**Computed edits to a nanobody against a TetR-like C-terminal domain protein**

The target was the Tetracyclin repressor-like C-terminal domain-containing protein from an unclassified member of the Hydrogenophilales, in the form of this sequence: MISKAFAEDVPPLARLERFLDMAYLFQKQLKAHAGHILGCPFGNLANELSTQDDPIREKIQHIFAKLQNLLGGVLLAAQEAGDLAEDIDAGATAKAMLAYFEGVMLLAKNQNEPEVIRQLLPTMAQIRVTKR
The binder was a nanobody, a single antibody domain of 122 residues, which began as: EVQLQASGGGFVQPGGSLRLSCAASGSTLSDGIVGWFRQAPGKEREFVSAILNLYLVISYYADSVKGRFTISRDNSKNTVYLQMNSLRAEDTATYYCAPFLLFFFVPPEDYWGQGTQVTVSS

Folding the sequences together gives this model.
Amino acid sequence: MISKAFAEDVPPLARLERFLDMAYLFQKQLKAHAGHILGCPFGNLANELSTQDDPIREKIQHIFAKLQNLLGGVLLAAQEAGDLAEDIDAGATAKAMLAYFEGVMLLAKNQNEPEVIRQLLPTMAQIRVTKR
Amino acid sequence: EVQLQASGGGFVQPGGSLRLSCAASGSTLSDGIVGWFRQAPGKEREFVSAILNLYLVISYYADSVKGRFTISRDNSKNTVYLQMNSLRAEDTATYYCAPFLLFFFVPPEDYWGQGTQVTVSS
């Protein structure tokens, strides 16, 4: 339903920007009603448990791989549409984007300030890693 | 694609209890997070509770419901529950549940489905 609504009518990079806006609005809503920015639950678990619980570490690795694949798919679609240069490494760029996303969520959670997300997260869409 | 259906709403007096259910159709809740949201007439949709169930169970609650509501999961029934105790008039709303992949994104309004009505009135 969501993928259908955005995939056909919205250019791939614009879809990414919309998803980033939605992430901001969700974290802002969580602060309004839970008292705190909760951040990314998978990033939180990765930071807290990766050295203490191998089954959880491995599950979180799998979830991050799924998220990287989703981002990579958006970038490949942008290359097919001519909106992203062919010399961009879609996989490496998706990985860098996910790392940036998790860093922004960590900072917003630590500062308990949703505007950190609004200020920083749009830069994620500008990240590019060139093929070597 | 996972579709979630909220049910179990009803009419209840202040101080009463209800248990809402969020059942998946077609596939499992395999990646482990479900959120409950509610919307009263004329108000914006607000977060109520969420459960993350990977290897470790982690529950989140809005401040307005802490101590009164309990979220739980029964994997054998592929269902998440919201036990609502000590209900108050301000808990009156349509309650919705949504799956994990949408937790990073605020879903468009047409994604939320029908929800289940909870009415708390004397």
């Amino acid at each position: 339903m969501i993928s259908k609504a955005f995939a056909e009518d919205v250019p791939p990079l614009a879809r990414l920007e919309r998803f980033l806006d939605m992430a901001y609005l969700f974290q802002k809503q969580l602060k309004a009603h839970a008292g705190h920015i909760l951040g990314c639950p998978f990033g939180n678990l990765a930071n807290e448990l990766s050295t203490q619980d191998d089954p959880i570490r491995e599950k979180i690795q799998h979830i991050f791989a799924k998220l990287q694949n989703l981002l990579g798919g958006v970038l490949l679609a942008a290359q097919e549409a001519g909106d992203l240069a062919e010399d961009i490494d879609a996989g490496a760029t998706a990985k860098a984007m996910l790392a940036y996303f998790e860093g922004v969520m960590l900072l917003a959670k630590n500062q308990n300030e949703p505007e950190v997300i609004r200020q920083l997260l749009p830069t994620m869409a500008q990240i590019r890693v060139t093929k070597r | 694609e996972v579709q979630l259906q909220a049910s179990g709403g009803g009419f209840v007096q202040p101080g009463g209890s209800l248990r809402l259910s969020c059942a998946a159709s077609g596939s499992t809740l395999s990646d482990g997070i479900v959120g409950w949201f509610r919307q009263a007439p004329g108000k914006e949709r607000e977060f109520v509770s969420a459960i993350l169930n990977l290897y470790l169970v982690i529950s989140y609650y809005a401040d307005s419901v802490k101590g009164r509501f309990t979220i739980s999961r029964d994997n054998s029934k592929n269902t998440v529950y919201l036990q609502m105790n000590s209900l108050r008039a301000e808990d009156t709303a349509t309650y919705y549940c949504a799956p994990f992949l949408l937790f990073f994104f605020v879903p468009p309004e047409d994604y939320w489905g029908q929800g289940t009505q909870v009415t708390v009135s004397s």

Residues were numbered sequentially along each chain as shown, not by an antibody scheme. The site considered on the target was largely helical and rich in nonpolar side chains, among them F19, M22, F26, F42, L45, L67, L70 and F101. Charged residues, including E48, K59 and K66, lay among them, and loops contributed M1, I2, K4 and the stretch from G35 to C40. The starting nanobody could not be placed on this surface with confidence. Both the structures and the changes in binding described here are a model's predictions; none was observed by experiment. Each candidate was compared with the baseline, the best design up to that point.

1. The first candidate combined three edits: Y55K in CDR2, with L102R and Y111R in CDR3. No reliable contacts could be assigned to the old residues. Predicted binding was essentially unchanged, and the starting design remained the baseline. The three new basic side chains could not be placed with confidence either, so the contacts offered no explanation.

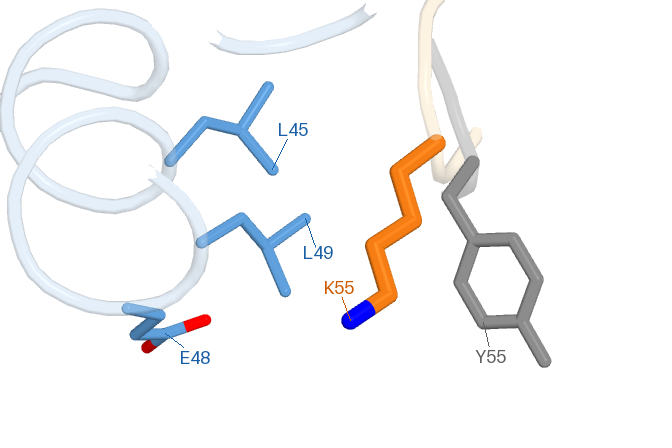
Close-up of Y55K, with the old binder laid onto the new pose, showing the old side chain in gray, the new one in orange and target residues L45, E48 and L49 in blue. The close-ups each come from a single predicted structure, whose polar contacts are dashed; the discussion ignores those that don't recur across predictions.

2. The second candidate paired Y55G in CDR2 with L102F in CDR3. Neither original residue had a dependable position against the target. The pair was predicted to stabilize the complex, and the candidate became the baseline. In the new model, F102 lay against target L67 and L70, while G55 came only marginally near K59. A large aromatic ring probably suited the nonpolar leucines, although the two edits were not separated.

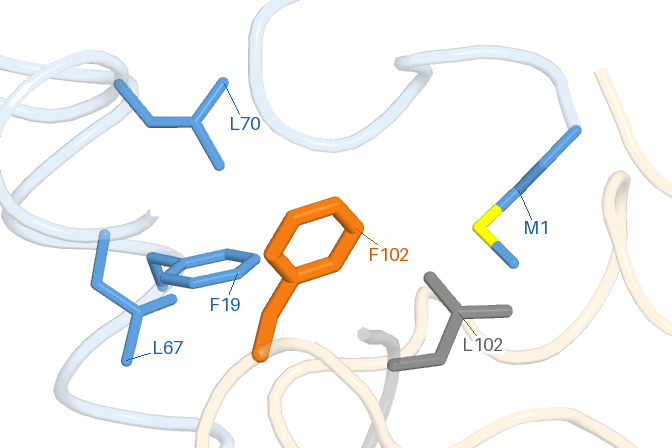
Close-up of L102F, with the old binder laid onto the new pose and target residues M1, F19, L67 and L70 drawn.

3. Three CDR3 edits followed: F100I, V106L and Y111F. In the baseline, F100 rested against target F26, V106 made slight contact with M22, and Y111 sat against M1. The candidate ranked higher and was carried forward. I100 and F111 kept their partners, L106 now met F26, and the unedited L101 gained contact with M1. Leucine's greater size than valine may have helped position 106 to reach F26, but the gain belonged to the set as a whole.

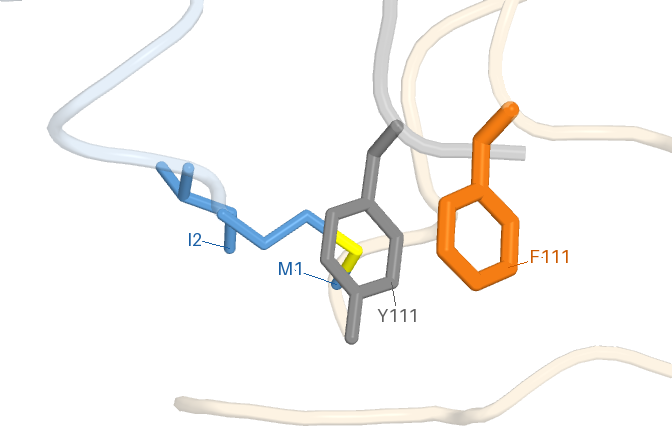
Close-up of Y111F, with target residues M1 and I2 drawn.

4. This candidate carried I33M in CDR1 and L52I in CDR2. The baseline I33 was in contact with target P41, and L52 with P41 and F42. The edits left predicted binding about where it was, so the baseline was retained. I52 preserved both contacts, whereas M33 touched L38 and P41 only lightly. All the side chains involved were nonpolar, which may be why the exchange mattered little.

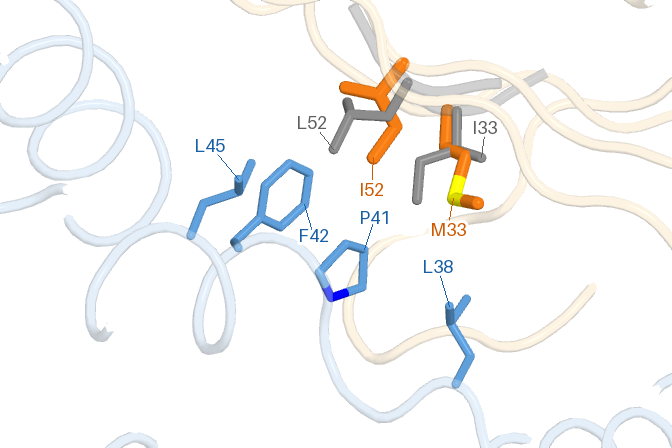
Close-up of L52I and I33M, with target residues L38, P41, F42 and L45 drawn.

5. F102L and P107N, both in CDR3, were tried together. F102 had been covering target I2, L67 and L70, and P107 had been resting on M1. The candidate was predicted to diminish binding and was set aside. Neither new residue could be placed reliably. Leucine lacks the broad aromatic face of phenylalanine, and asparagine is more polar than proline; either change may have weakened this nonpolar contact.

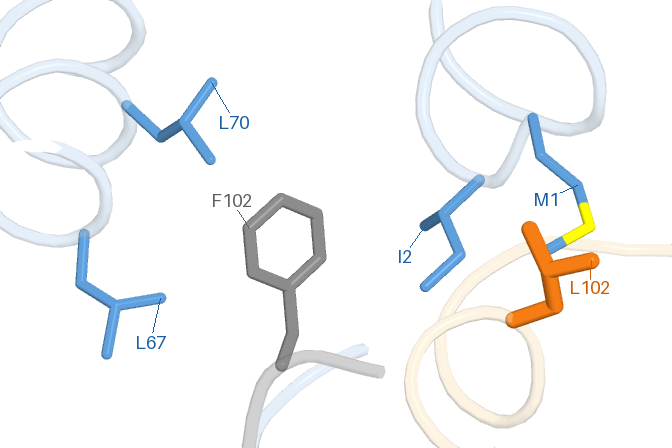
Close-up of F102L, with the variant laid onto the earlier design's pose and target residues M1, I2, L67 and L70 drawn.

6. Next came L29F in CDR1 and F103G in CDR3. L29 had no lasting contact with the target, while the binder's F103 lay against target F101. The modelled interface improved, and the candidate became the baseline. F29 still found no stable partner, and G103 only skirted F26, Q27, P41 and F42. Elsewhere, F102 gained K66 and F105 gained A5, though F104 gave up F26 and P41. Removing the bulky ring at 103 may have let its neighbours resettle.

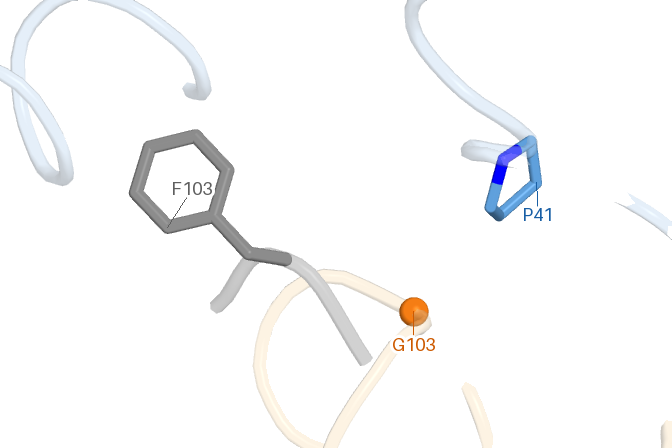
Close-up of F103G, with the old binder laid onto the new pose and target residue P41 drawn.

7. The following candidate joined L54G in CDR2 to G103L and F105M in CDR3. L54 had touched target F42 and K59; G103 had only fringe contacts; F105 had been buried against S3, A5, F19 and M22. The combination was predicted to destabilize the complex strongly, and the baseline was kept. None of the three new residues had a trustworthy position. Glycine's lack of a side chain at 54 probably cost nonpolar contact, but the share of each edit could not be resolved.

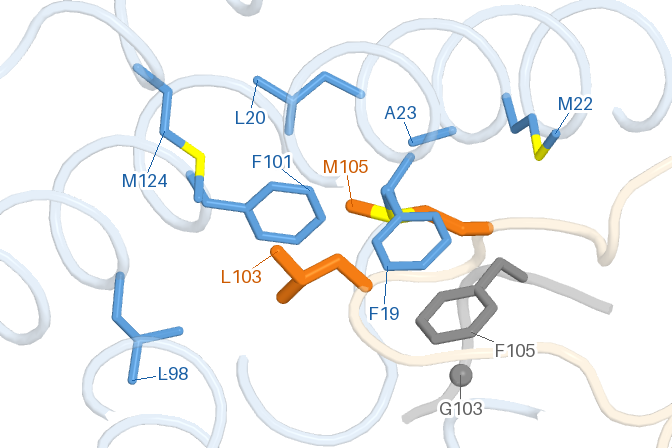
Close-up of F105M and G103L, with target residues F19, L20, M22, A23, L98, F101 and M124 drawn.

8. L54I in CDR2 was then combined with G103H in CDR3. As before, L54 contacted F42 and K59 on the target, and G103 sat at the edge of F26, Q27, P41 and F42. The candidate ranked lower, leaving the baseline in place. I54 held K59 but not F42, and H103 made no steady contact. F47 gained Q29, while L56 lost I56 and F102 lost K66 and L70. The larger, more polar histidine may have disturbed the nearby CDR3 packing.

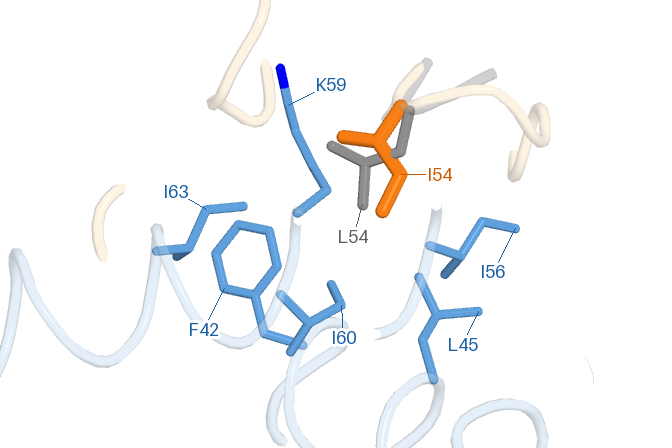
Close-up of L54I, with target residues F42, L45, I56, K59, I60 and I63 drawn.

9. Here S30A in CDR1 accompanied L54Y in CDR2. S30 had no settled target contact, and L54 still met F42 and K59. Predicted binding was reduced, and the baseline stood. Y54 nevertheless retained both partners and added I63, while A30 came slightly within reach of I63 and K66. F111 lost M1. The contacts at the edited positions therefore did not explain the decline.

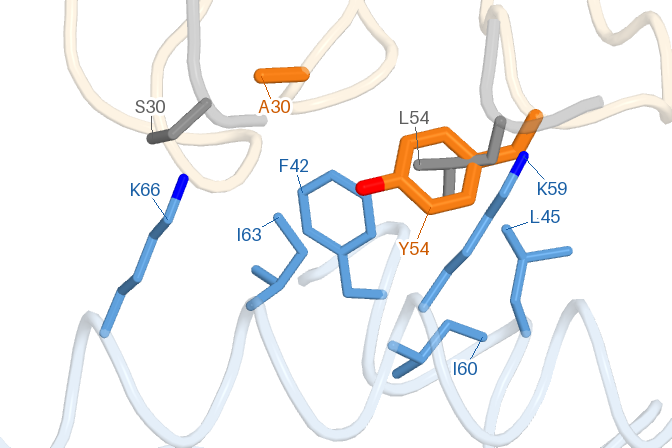
Close-up of L54Y and S30A, with target residues F42, L45, K59, I60, I63 and K66 drawn.

10. L54E in CDR2 and P108Q in CDR3 formed the next candidate. L54 occupied its place against target F42 and K59, and P108 lay against K4. The modelled interface deteriorated sharply, and the edits were not kept. Neither replacement could be positioned with confidence. Although K59 is basic, a charged glutamate was probably a poor match for the nonpolar surface around F42; the part played by P108Q remained unknown.

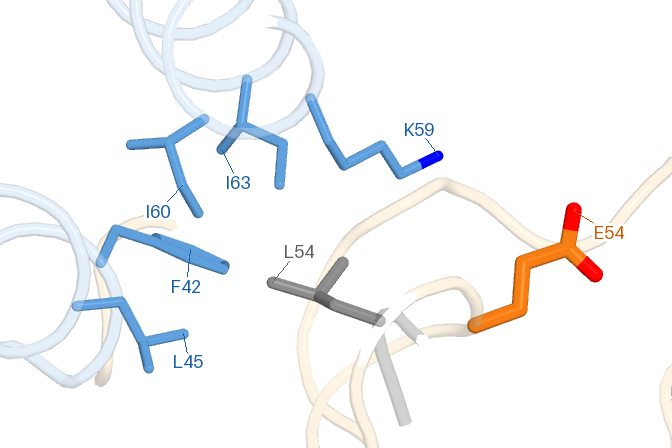
Close-up of L54E, with target residues F42, L45, K59, I60 and I63 drawn.

11. Three glycines were introduced: S30G in CDR1, with L101G and F104G in CDR3. S30 lacked a steady partner, L101 contacted target M1 and S3, and F104 filled a space bounded by A23, C40 and F101. Binding was predicted to fall by a large margin, so the baseline did not change. G101 and G104 kept only faint contacts, the former with I2 and the latter with F26 and Q27. F102 moved to C40, F64 and F101, losing K66 and L70, and P107 lost M1. The loss of two nonpolar side chains from CDR3 was a likely contributor.

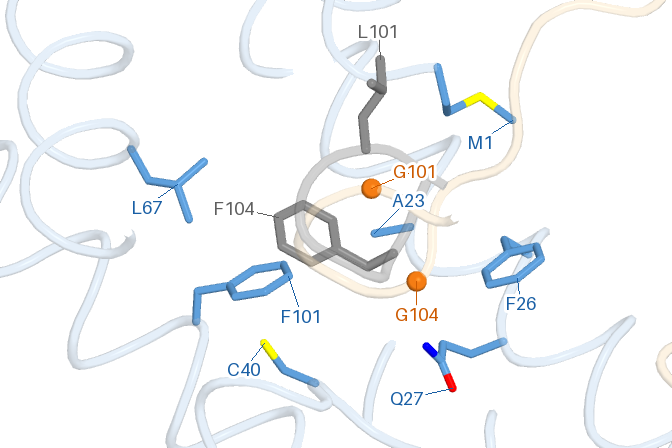
Close-up of F104G and L101G, with target residues M1, A23, F26, Q27, C40, L67 and F101 drawn.

12. I100W and F102I were both placed in CDR3. I100 had been in contact with target F26, and F102 with I63, K66, L67 and L70. This candidate ranked far lower, and the baseline was retained. W100 still met F26, but I102 reached only F19 and L67, and P107 lost M1. Isoleucine, smaller and not aromatic, probably covered less of the surface that F102 had occupied, though an effect of W100 could not be excluded.

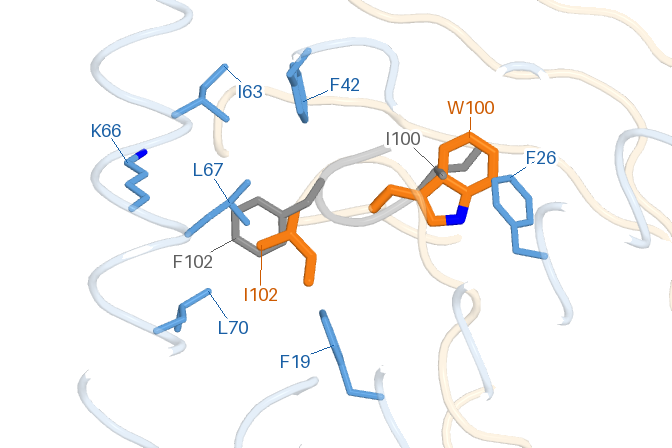
Close-up of F102I and I100W, with target residues F19, F26, F42, I63, K66, L67 and L70 drawn.

13. Another CDR3 pair consisted of L106F and P108T. L106 had been resting on target F26, and P108 on K4. The complex was predicted to be greatly destabilized, and the baseline remained. The whole pose shifted: F106 turned to I2, A5 and M22, and T108 held no steady contact. D31 gained a salt bridge with K66 and F102 gained C40, but F102 lost K66 and L70, and I33 lost F42. The bulk of phenylalanine at 106 may have been hard to accommodate without moving the binder.

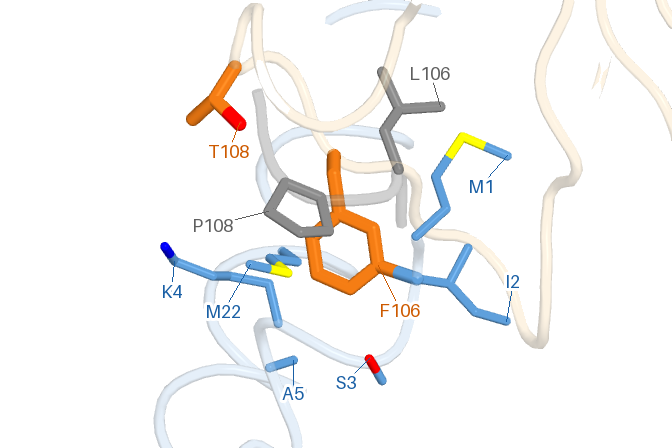
Close-up of L106F and P108T, with the old binder laid onto the new pose and target residues M1, I2, S3, K4, A5 and M22 drawn.

14. L54I in CDR2 was tried again, this time beside F105L in CDR3. L54 contacted target F42 and K59, and F105 contacted S3, A5, F19 and M22. Together they were predicted to boost binding, and the candidate became the baseline. I54 met K59 and I60, while L105 kept S3, F19 and M22 without A5; L56 lost I56. Leucine's smaller nonpolar side chain may have fitted this part of the site more easily than the ring.

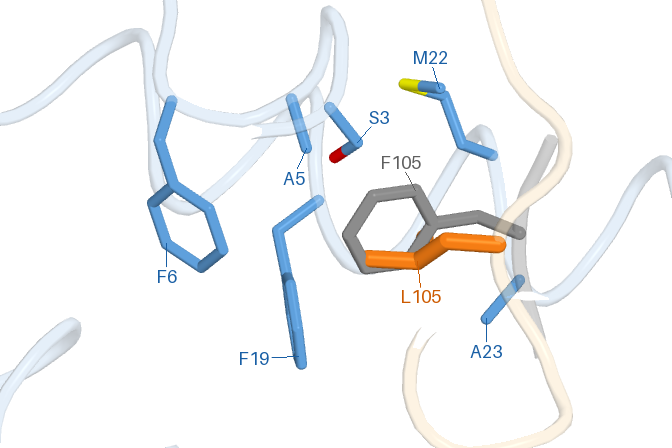
Close-up of F105L, with target residues S3, A5, F6, F19, M22 and A23 drawn.

15. This candidate united I33M in CDR1, I58R in CDR2 and L101F in CDR3. I33 touched target P41 and F42, I58 lay against L45, and L101 met S3. Predicted binding was improved, and the edits were adopted. M33 kept P41, F101 covered M1 and I2, and R58 retained L45 while forming a salt bridge with E48. I54 also regained F42, L56 gained L45, and L105 gained A23. The opposite charges of R58 and E48 offered a plausible, though not isolated, reason.

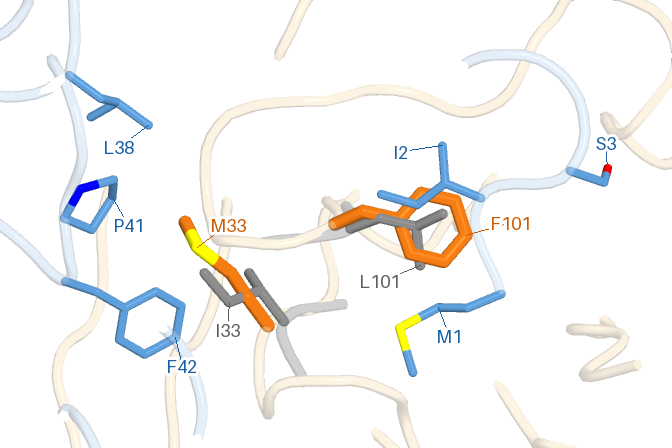
Close-up of L101F and I33M, with target residues M1, I2, S3, L38, P41 and F42 drawn.

The candidate from paragraph 15 was the best design overall. It ranked far above the starting nanobody, and its modelled interface was predicted with confidence. Its sequence was: EVQLQASGGGFVQPGGSLRLSCAASGSTFSDGMVGWFRQAPGKEREFVSAILNIGLVRSYYADSVKGRFTISRDNSKNTVYLQMNSLRAEDTATYYCAPIFFGFLLPPEDFWGQGTQVTVSS

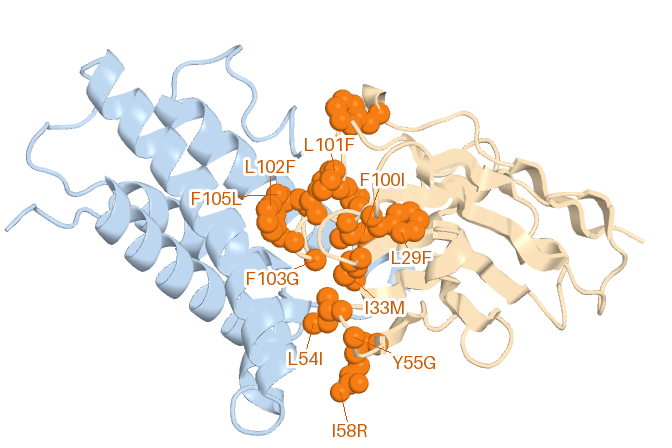
The whole final complex, with the target in pale blue, the binder in pale orange and the side chains that differ from the start shown as orange spheres.

The predictions favored a binder that met this target mainly through nonpolar side chains in CDR3. Position 102 favored phenylalanine, set against I63, K66, L67 and L70; leucine and isoleucine both ranked lower there, each alongside another edit. F104 occupied the nonpolar space formed by F19, A23, C40, L67, F101 and M105, and its replacement by glycine featured in a much weaker candidate. Leucine served at 105 and 106, isoleucine at 100, and phenylalanine at 101, against M1 and I2. Glycine at 103 was best left alone, since leucine and histidine there appeared only in lower-ranked combinations. The same caution applied to P107 and P108.

In CDR2, position 54 favored an aliphatic side chain near F42, K59 and I60. Glycine and glutamate belonged to far weaker candidates and tyrosine to a weaker one, while isoleucine rose or fell with its companion edit. Charge appeared useful where it had an opposite partner, as with R58 and target E48, or D31 and target K66. Position 33 tolerated isoleucine or methionine near P41. The patterns to avoid were lost nonpolar bulk at 102 and 104, and charge at 54. Because every candidate combined edits, these preferences remained predictions about sets of changes rather than proven effects of single residues.